# Designing an antibody Fv against mycoredoxin Mrx1

The target is mycoredoxin Mrx1, from the Terrabacteria group.

Target sequence: MTNAALTMYTTSWCGYCFRLKTALKAQGIAYDEVDIEQDSAAADFVSSVNGGNRTVPTVKFADGSTMTNPSASEVKAKLTG

Starting heavy (HC) and light (LC) chains, each numbered sequentially: VH: QVQLVQSGGGLVKPGGSLRLSCAASGFTFSDHEMSWIRQAPGKGLEWVSDINSNGSPSEYADFVKGRLTISRDNVKNSMYLHMNSLRVEDTAVYYCARGSLYFDVWGQGTLVTVSA VL: EIVMTQSPGTLSLSPGETATLSCRASQMLILNVVAWYQQRRGQAPRLLIYGASKRYTDTPDRFRGSGSGTDFILTISRLEPEDFAVYYCQYGLDIPPTFGQGTKLEIK

Here is the predicted structure of the unmutated complex.
Amino acid sequence: MTNAALTMYTTSWCGYCFRLKTALKAQGIAYDEVDIEQDSAAADFVSSVNGGNRTVPTVKFADGSTMTNPSASEVKAKLTG
Amino acid sequence: QVQLVQSGGGLVKPGGSLRLSCAASGFTFSDHEMSWIRQAPGKGLEWVSDINSNGSPSEYADFVKGRLTISRDNVKNSMYLHMNSLRVEDTAVYYCARGSLYFDVWGQGTLVTVSA
Amino acid sequence: EIVMTQSPGTLSLSPGETATLSCRASQMLILNVVAWYQQRRGQAPRLLIYGASKRYTDTPDRFRGSGSGTDFILTISRLEPEDFAVYYCQYGLDIPPTFGQGTKLEIK
Repeated sequence: MTNAALTMYTTSWCGYCFRLKTALKAQGIAYDEVDIEQDSAAADFVSSVNGGNRTVPTVKFADGSTMTNPSASEVKAKLTG
Repeated sequence: QVQLVQSGGGLVKPGGSLRLSCAASGFTFSDHEMSWIRQAPGKGLEWVSDINSNGSPSEYADFVKGRLTISRDNVKNSMYLHMNSLRVEDTAVYYCARGSLYFDVWGQGTLVTVSA
Repeated sequence: EIVMTQSPGTLSLSPGETATLSCRASQMLILNVVAWYQQRRGQAPRLLIYGASKRYTDTPDRFRGSGSGTDFILTISRLEPEDFAVYYCQYGLDIPPTFGQGTKLEIK
């Protein structure tokens, strides 16, 4: 596991997750990835920050804050602001 | 059983409006991205729009030009396509489908005919 | 935007034969997020293959997807009457997701 600036919570068939991963990779932004279908604690965490829903992608930053369904620009702004 | 049942559609004049509905059953609707895909008579499949599982964000094909709006109601397990300023070239069968990467469950299709 | 081009446009074969359907991407695809769909006359499309080569639930094993990069193949062995339909390939990672124009598999 790399010590990336953020963690992305995903599933294997999530189209919005792949779109965000592709955009972050194109901008050189590193991230750790957790598949919530394979990690019940991660699924519970995602649910806790999304009003009981397992909404992906959900991004967690080093400061513990989260964004749900962010754009790559929103993620970049958080990292640089 | 996993099922998407569509309703709405019909004949409208150019410039008119319609709302298409897609009711889901047999799966946890709020866990899934959803899409609209259309097929003009005798033509191939064309992606129209999709929406993430919680209703935001949504994406649209360029040809809709702000005329179509996707929405969902996770309490009613339903998805909608709000169609405005319809044109003759919007004439097609509209399918709702589960997913945004791959489309593994499809509704039966709803015909929209835009004709003077 | 990635264009998926299918060939042939129409393929005429008899039951029992093997069909080979081609789908070519306009540029190298990331992760081979390619699917194949079957559409029988008067019906909605049905997912057969995802991830270029993985059979979806209830897809008969006579359907085989292969390929990577720019070239993808759907092979249908021992054609049955219900297999005569239109087939679409689809790439999932572009926005918009893109479909090929279809290959019609018709009975000779």

Nothing here was tested at the bench: all structures and binding effects are computed predictions.

## Design 1: HC N52S and HC S53G

In CDR-H2, HC N52 lies against target Y16 and N69 and hydrogen-bonds to N69 and the V56 backbone, while HC S53 grazes target T55. What these swaps are predicted to do to binding is leave it about as is.

The serine keeps only the Y16 contact, and the glycine makes no lasting contact. The asparagine's hydrogen bonds therefore look dispensable. Neither swap is kept.

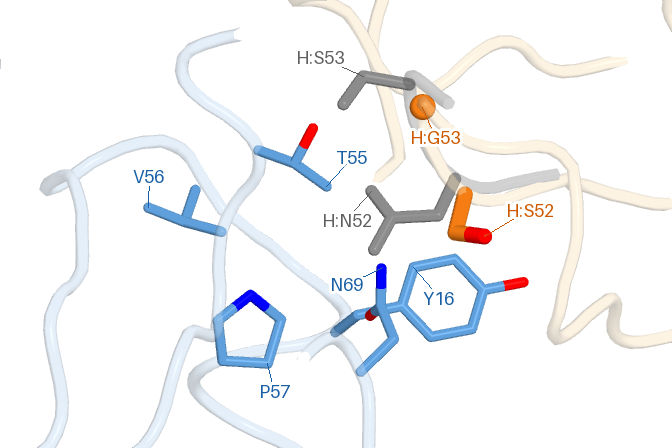
HC N52S and S53G near target Y16, T55, V56 and N69, with old side chains in gray, new ones in orange and target residues in blue. Here and below, any dashes link polar atoms that lie close in one sampled model; the discussion ignores those that don't recur across predictions.

## Design 2: HC N52G and HC P57I

HC N52 is swapped again, along with HC P57, which rests on target Y16 and N69 and hydrogen-bonds to Y16 through its backbone. With this pair, predicted binding holds steady.

The glycine only brushes Y16, while the isoleucine keeps the proline's packing without the hydrogen bond. Both positions seem tolerant, though the effects could offset each other. The starting design stays.

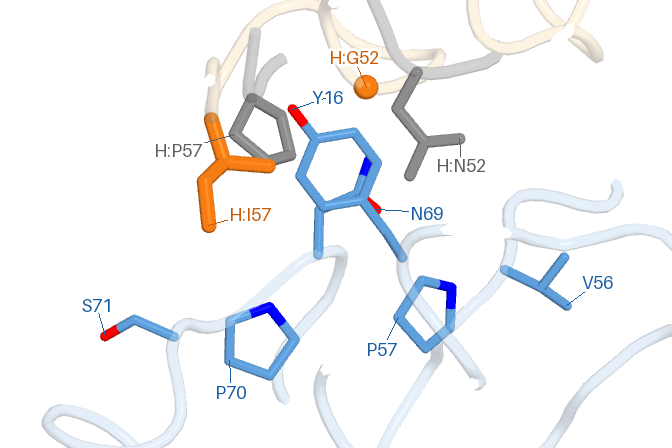
HC N52G and P57I beside target Y16, V56 and N69.

## Design 3: HC D104S

HC D104, in CDR-H3, sits against target W13. Predicted affinity shows no real departure from the best design so far.

The serine still touches W13, which suggests that this contact needs no negative charge. The swap is not kept.

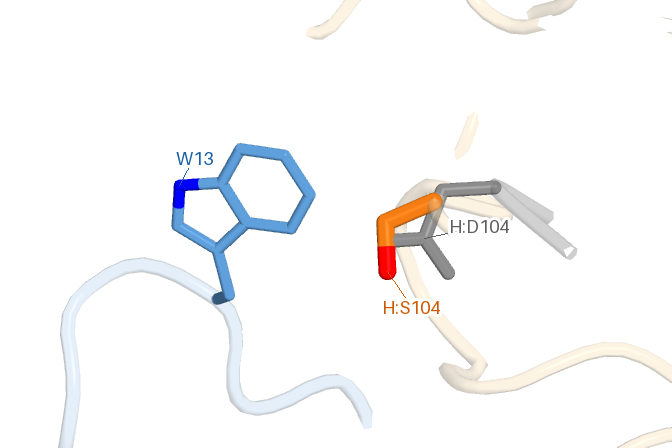
HC D104S next to target W13.

## Design 4: HC N54L and HC Y102F

HC N54 touches target T55 and hydrogen-bonds to N69, and HC Y102 leans on target W13. Swapping in leucine and phenylalanine is expected to leave the Fv a weaker binder.

Both packing contacts survive, but the hydrogen bond to N69 goes. Each swap removes a polar group, so either could be responsible. Both are dropped.

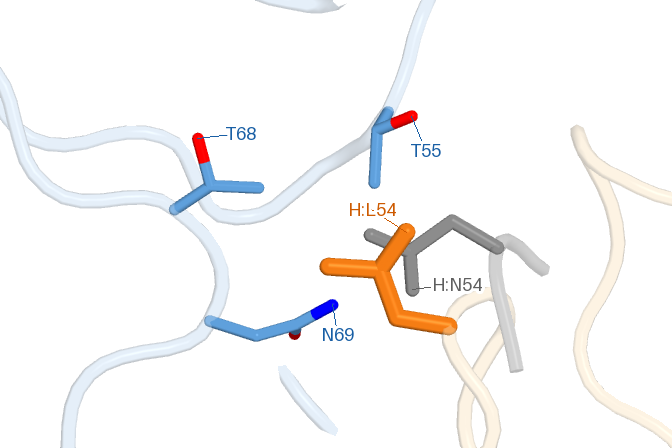
HC N54L beside target T55, T68 and N69.

## Design 5: HC S53Q

HC S53 makes only glancing contact with target T55. What glutamine does to binding here, in the model, is weaken it.

It reaches target R54 and T55, hydrogen-bonding to the R54 backbone, and other contacts form at R54 and Y16. However, HC E33 loses its hydrogen bonds to the target G15 and Y16 backbone, and HC N52 loses its bond to N69. Those losses probably outweigh the gains, and the swap is set aside.

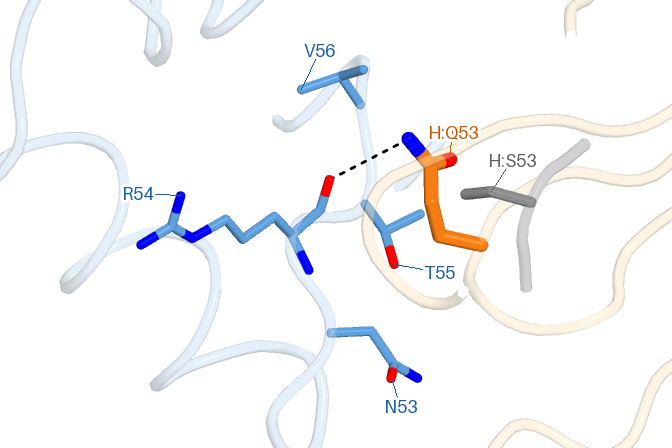
HC S53Q near target N53, R54, T55 and V56.

## Design 6: HC S56D and LC I95V

The backbone of HC S56 hydrogen-bonds to target N69, and LC I95, in CDR-L3, lies against target R19. With these swaps, computed binding weakens.

The valine still meets R19, but the aspartate's backbone bonds to Y16 instead of N69. The interface shifts much as in design 5: HC N52 lets go of N69, and HC E33 loses its bond to the Y16 backbone. That shift may be the cost, though it cannot be pinned on either swap. Neither is kept.

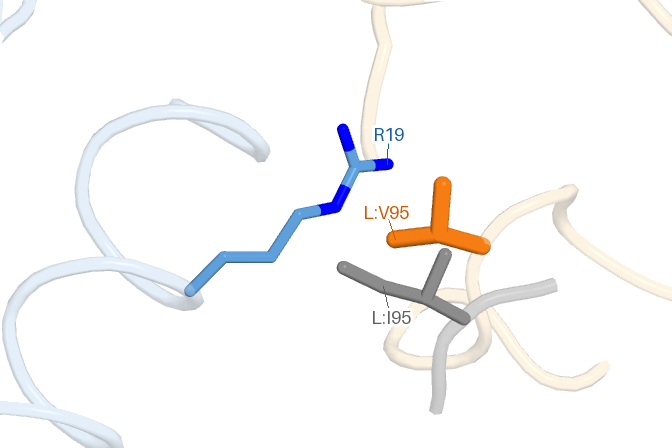
LC I95V against target R19.

## Design 7: LC Y56K

LC Y56, in CDR-L2, is among the residues surrounding target W13. Modelled affinity is about level with the best design so far.

The lysine makes no stable contact, so the tyrosine appears to add little to the hold on W13. The swap is not carried forward.

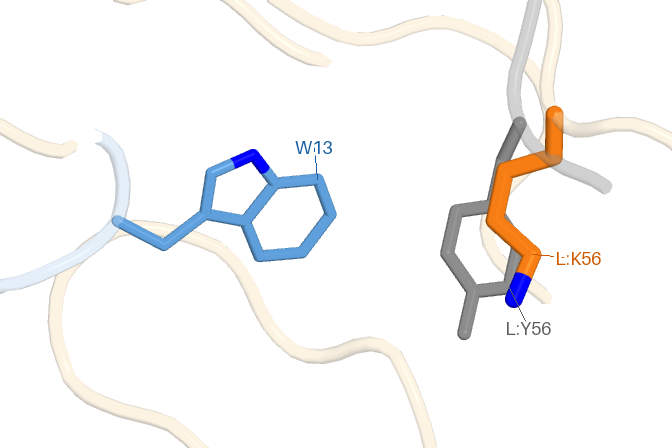
LC Y56K near target W13.

## Design 8: HC E33F and HC D104V

HC E33, in CDR-H1, nestles against target C14 and Y16 and hydrogen-bonds to the G15 and Y16 backbone. HC D104 touches target W13. Swapping in phenylalanine and valine is predicted to make a far weaker binder.

The model finds no reliable placement for the complex. G15 and Y16 begin a helix, where exposed backbone NH groups suit a carboxylate and gain no partner from a phenyl ring. Since HC 104 tolerated serine, E33F is the likelier cause, although valine was not tried alone. Both are dropped.

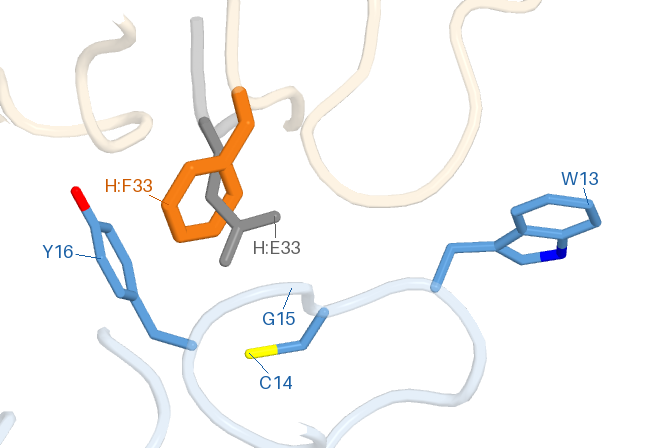
HC E33F by target W13, C14, G15 and Y16.

## Design 9: HC S58Y

HC S58 only skims target Y16. What tyrosine does to predicted binding is leave it essentially unchanged.

The larger ring makes the same marginal contact, so its bulk probably lies away from the target. The swap is not kept.

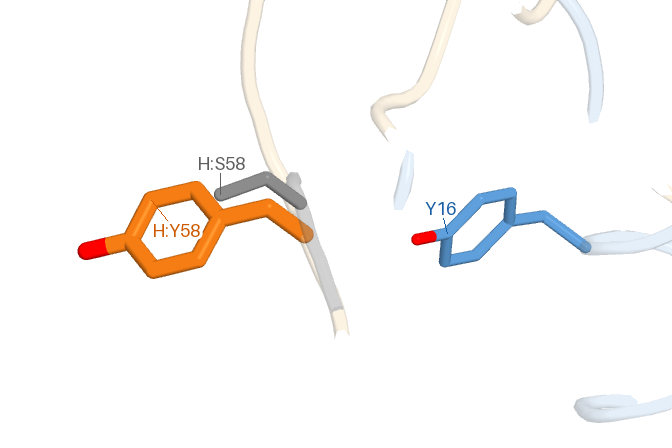
HC S58Y near target Y16.

## Design 10: HC S100L

HC S100, in CDR-H3, hydrogen-bonds to the backbone of target G15. With leucine here, predicted binding weakens sharply.

No dependable bound structure emerges. Glycine lets a partner come very close, and leucine likely crowds that space while removing the hydrogen-bonding hydroxyl. The serine stays.

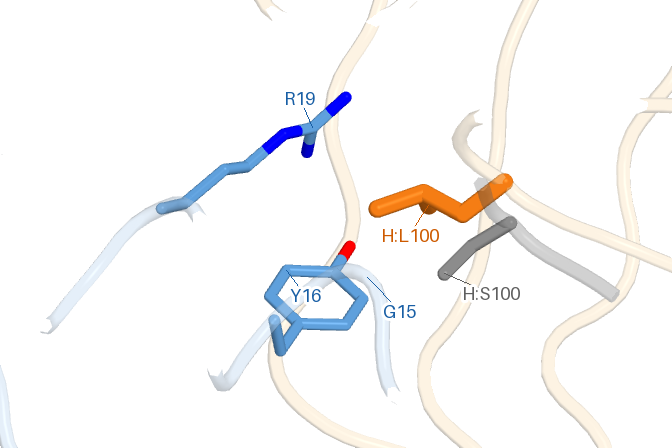
HC S100L beside target G15, Y16 and R19.

## Design 11: HC N52S and LC Y56H

HC N52 contacts target Y16, V56 and N69, and LC Y56 touches target W13. Predicted affinity improves on the best design so far.

The serine retains only Y16, the histidine has no persistent contact, and HC P57 loses its backbone bond to Y16. These losses do not explain the gain, and neither swap was tried alone. Both are carried forward.

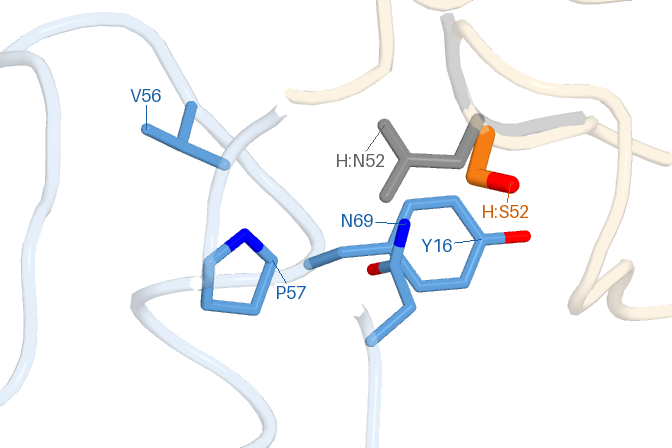
HC N52S near target Y16, V56 and N69.

## Design 12: HC P57R and LC V33L

HC P57 rests on target Y16 and N69, while LC V33, in CDR-L1, has no lasting target contact. Swapping in arginine and leucine is expected to make a stronger binder.

The arginine keeps the proline's packing, extends to target P70 and S71, hydrogen-bonds to the N69 backbone and forms a salt bridge with E74. The longer leucine reaches target F18. Meanwhile, HC S52 replaces HC N54 in bonding to N69, and HC L101 slips off target G15. The charge pair and the added hydrophobic contact could each help, and both swaps are kept.

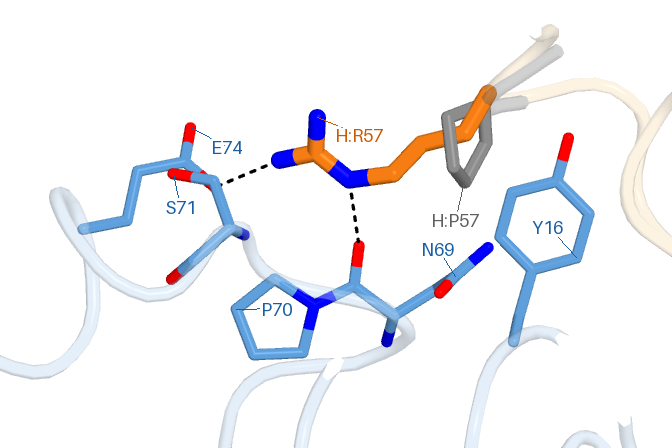
HC P57R alongside target Y16, N69, P70, S71 and E74.

## Design 13: HC E33Y and HC N54H

HC E33 holds the target's G15 and Y16 backbone, and HC N54 now touches just target T55. What these swaps do to modelled binding is weaken it greatly.

The complex cannot be placed reliably. As in design 8, a ring replaces the carboxylate at the helix end, which points toward E33Y without clearing N54H. Both are dropped.

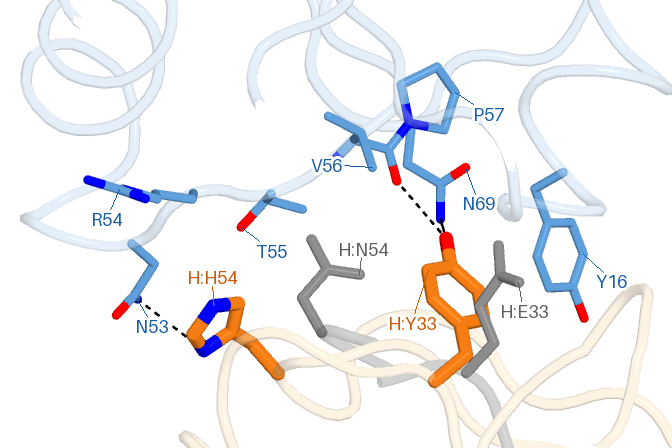
HC E33Y and N54H near target Y16, T55 and N69.

## Design 14: HC S53Q

HC S53 still grazes target T55, but the Fv now carries the swaps from designs 11 and 12. With glutamine, predicted binding improves.

It lies against T55 and hydrogen-bonds to the backbone of target R54 and V56. Unlike in design 5, HC E33 keeps its bonds. Perhaps the smaller neighbor at HC 52 leaves room for glutamine, though the other intervening swaps could matter too. The swap is kept.

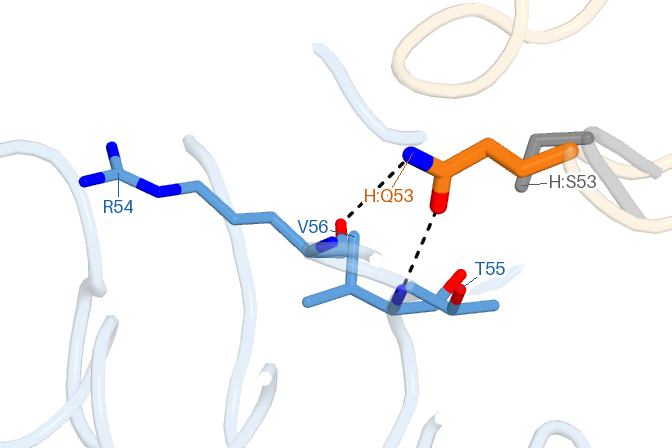
HC S53Q beside target R54, T55 and V56.

## Design 15: HC L101N

HC L101, in CDR-H3, presses against target W13 and F18. Predicted affinity declines from the best design so far.

The asparagine makes only faint contact with W13, C14, G15 and F18. A polar amide probably fills the space by these aromatic rings less well than leucine. The swap is dropped.

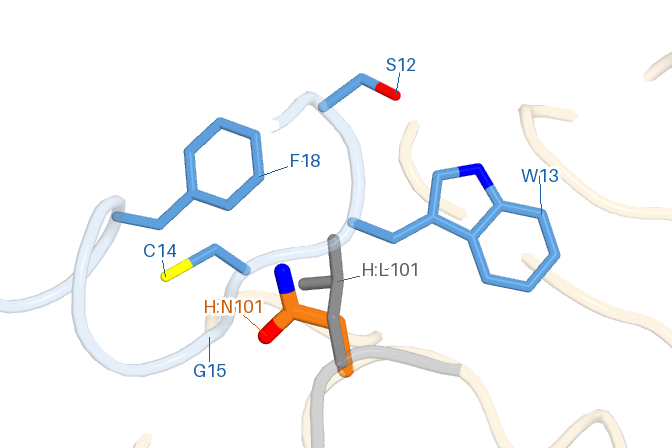
HC L101N near target W13, C14, G15 and F18.

## The best design and what Mrx1 wants

Design 14 is best overall, carrying HC N52S, S53Q and P57R with LC V33L and Y56H. It is predicted to bind far better than the start, and its interface is modelled with confidence.

Final sequences: VH: QVQLVQSGGGLVKPGGSLRLSCAASGFTFSDHEMSWIRQAPGKGLEWVSDISQNGSRSEYADFVKGRLTISRDNVKNSMYLHMNSLRVEDTAVYYCARGSLYFDVWGQGTLVTVSA VL: EIVMTQSPGTLSLSPGETATLSCRASQMLILNLVAWYQQRRGQAPRLLIYGASKRHTDTPDRFRGSGSGTDFILTISRLEPEDFAVYYCQYGLDIPPTFGQGTKLEIK

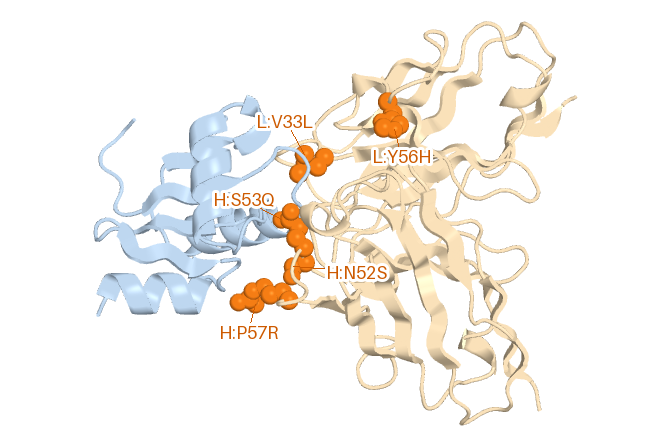
The whole final complex, with the target in pale blue, the binder in pale orange and the changed side chains as orange spheres.

The predictions favor polar partners for the backbone at target G15 and Y16: glutamate at HC 33 and a small serine at HC 100. HC D50 accompanies them, bonding to target Y16 and pairing with R19, though it was never varied.

Target W13 and F18 appear to want hydrophobic cover, especially leucine at HC 101 and possibly at LC 33. The predictions also favor arginine at HC 57, reaching target E74, and glutamine at HC 53 for the target's R54 to V56 backbone, the latter only with the other retained swaps in place.

They argue against aromatic rings at HC 33, bulk at HC 100, a polar amide at HC 101, and new contacts that come at the expense of HC E33's hydrogen bonds.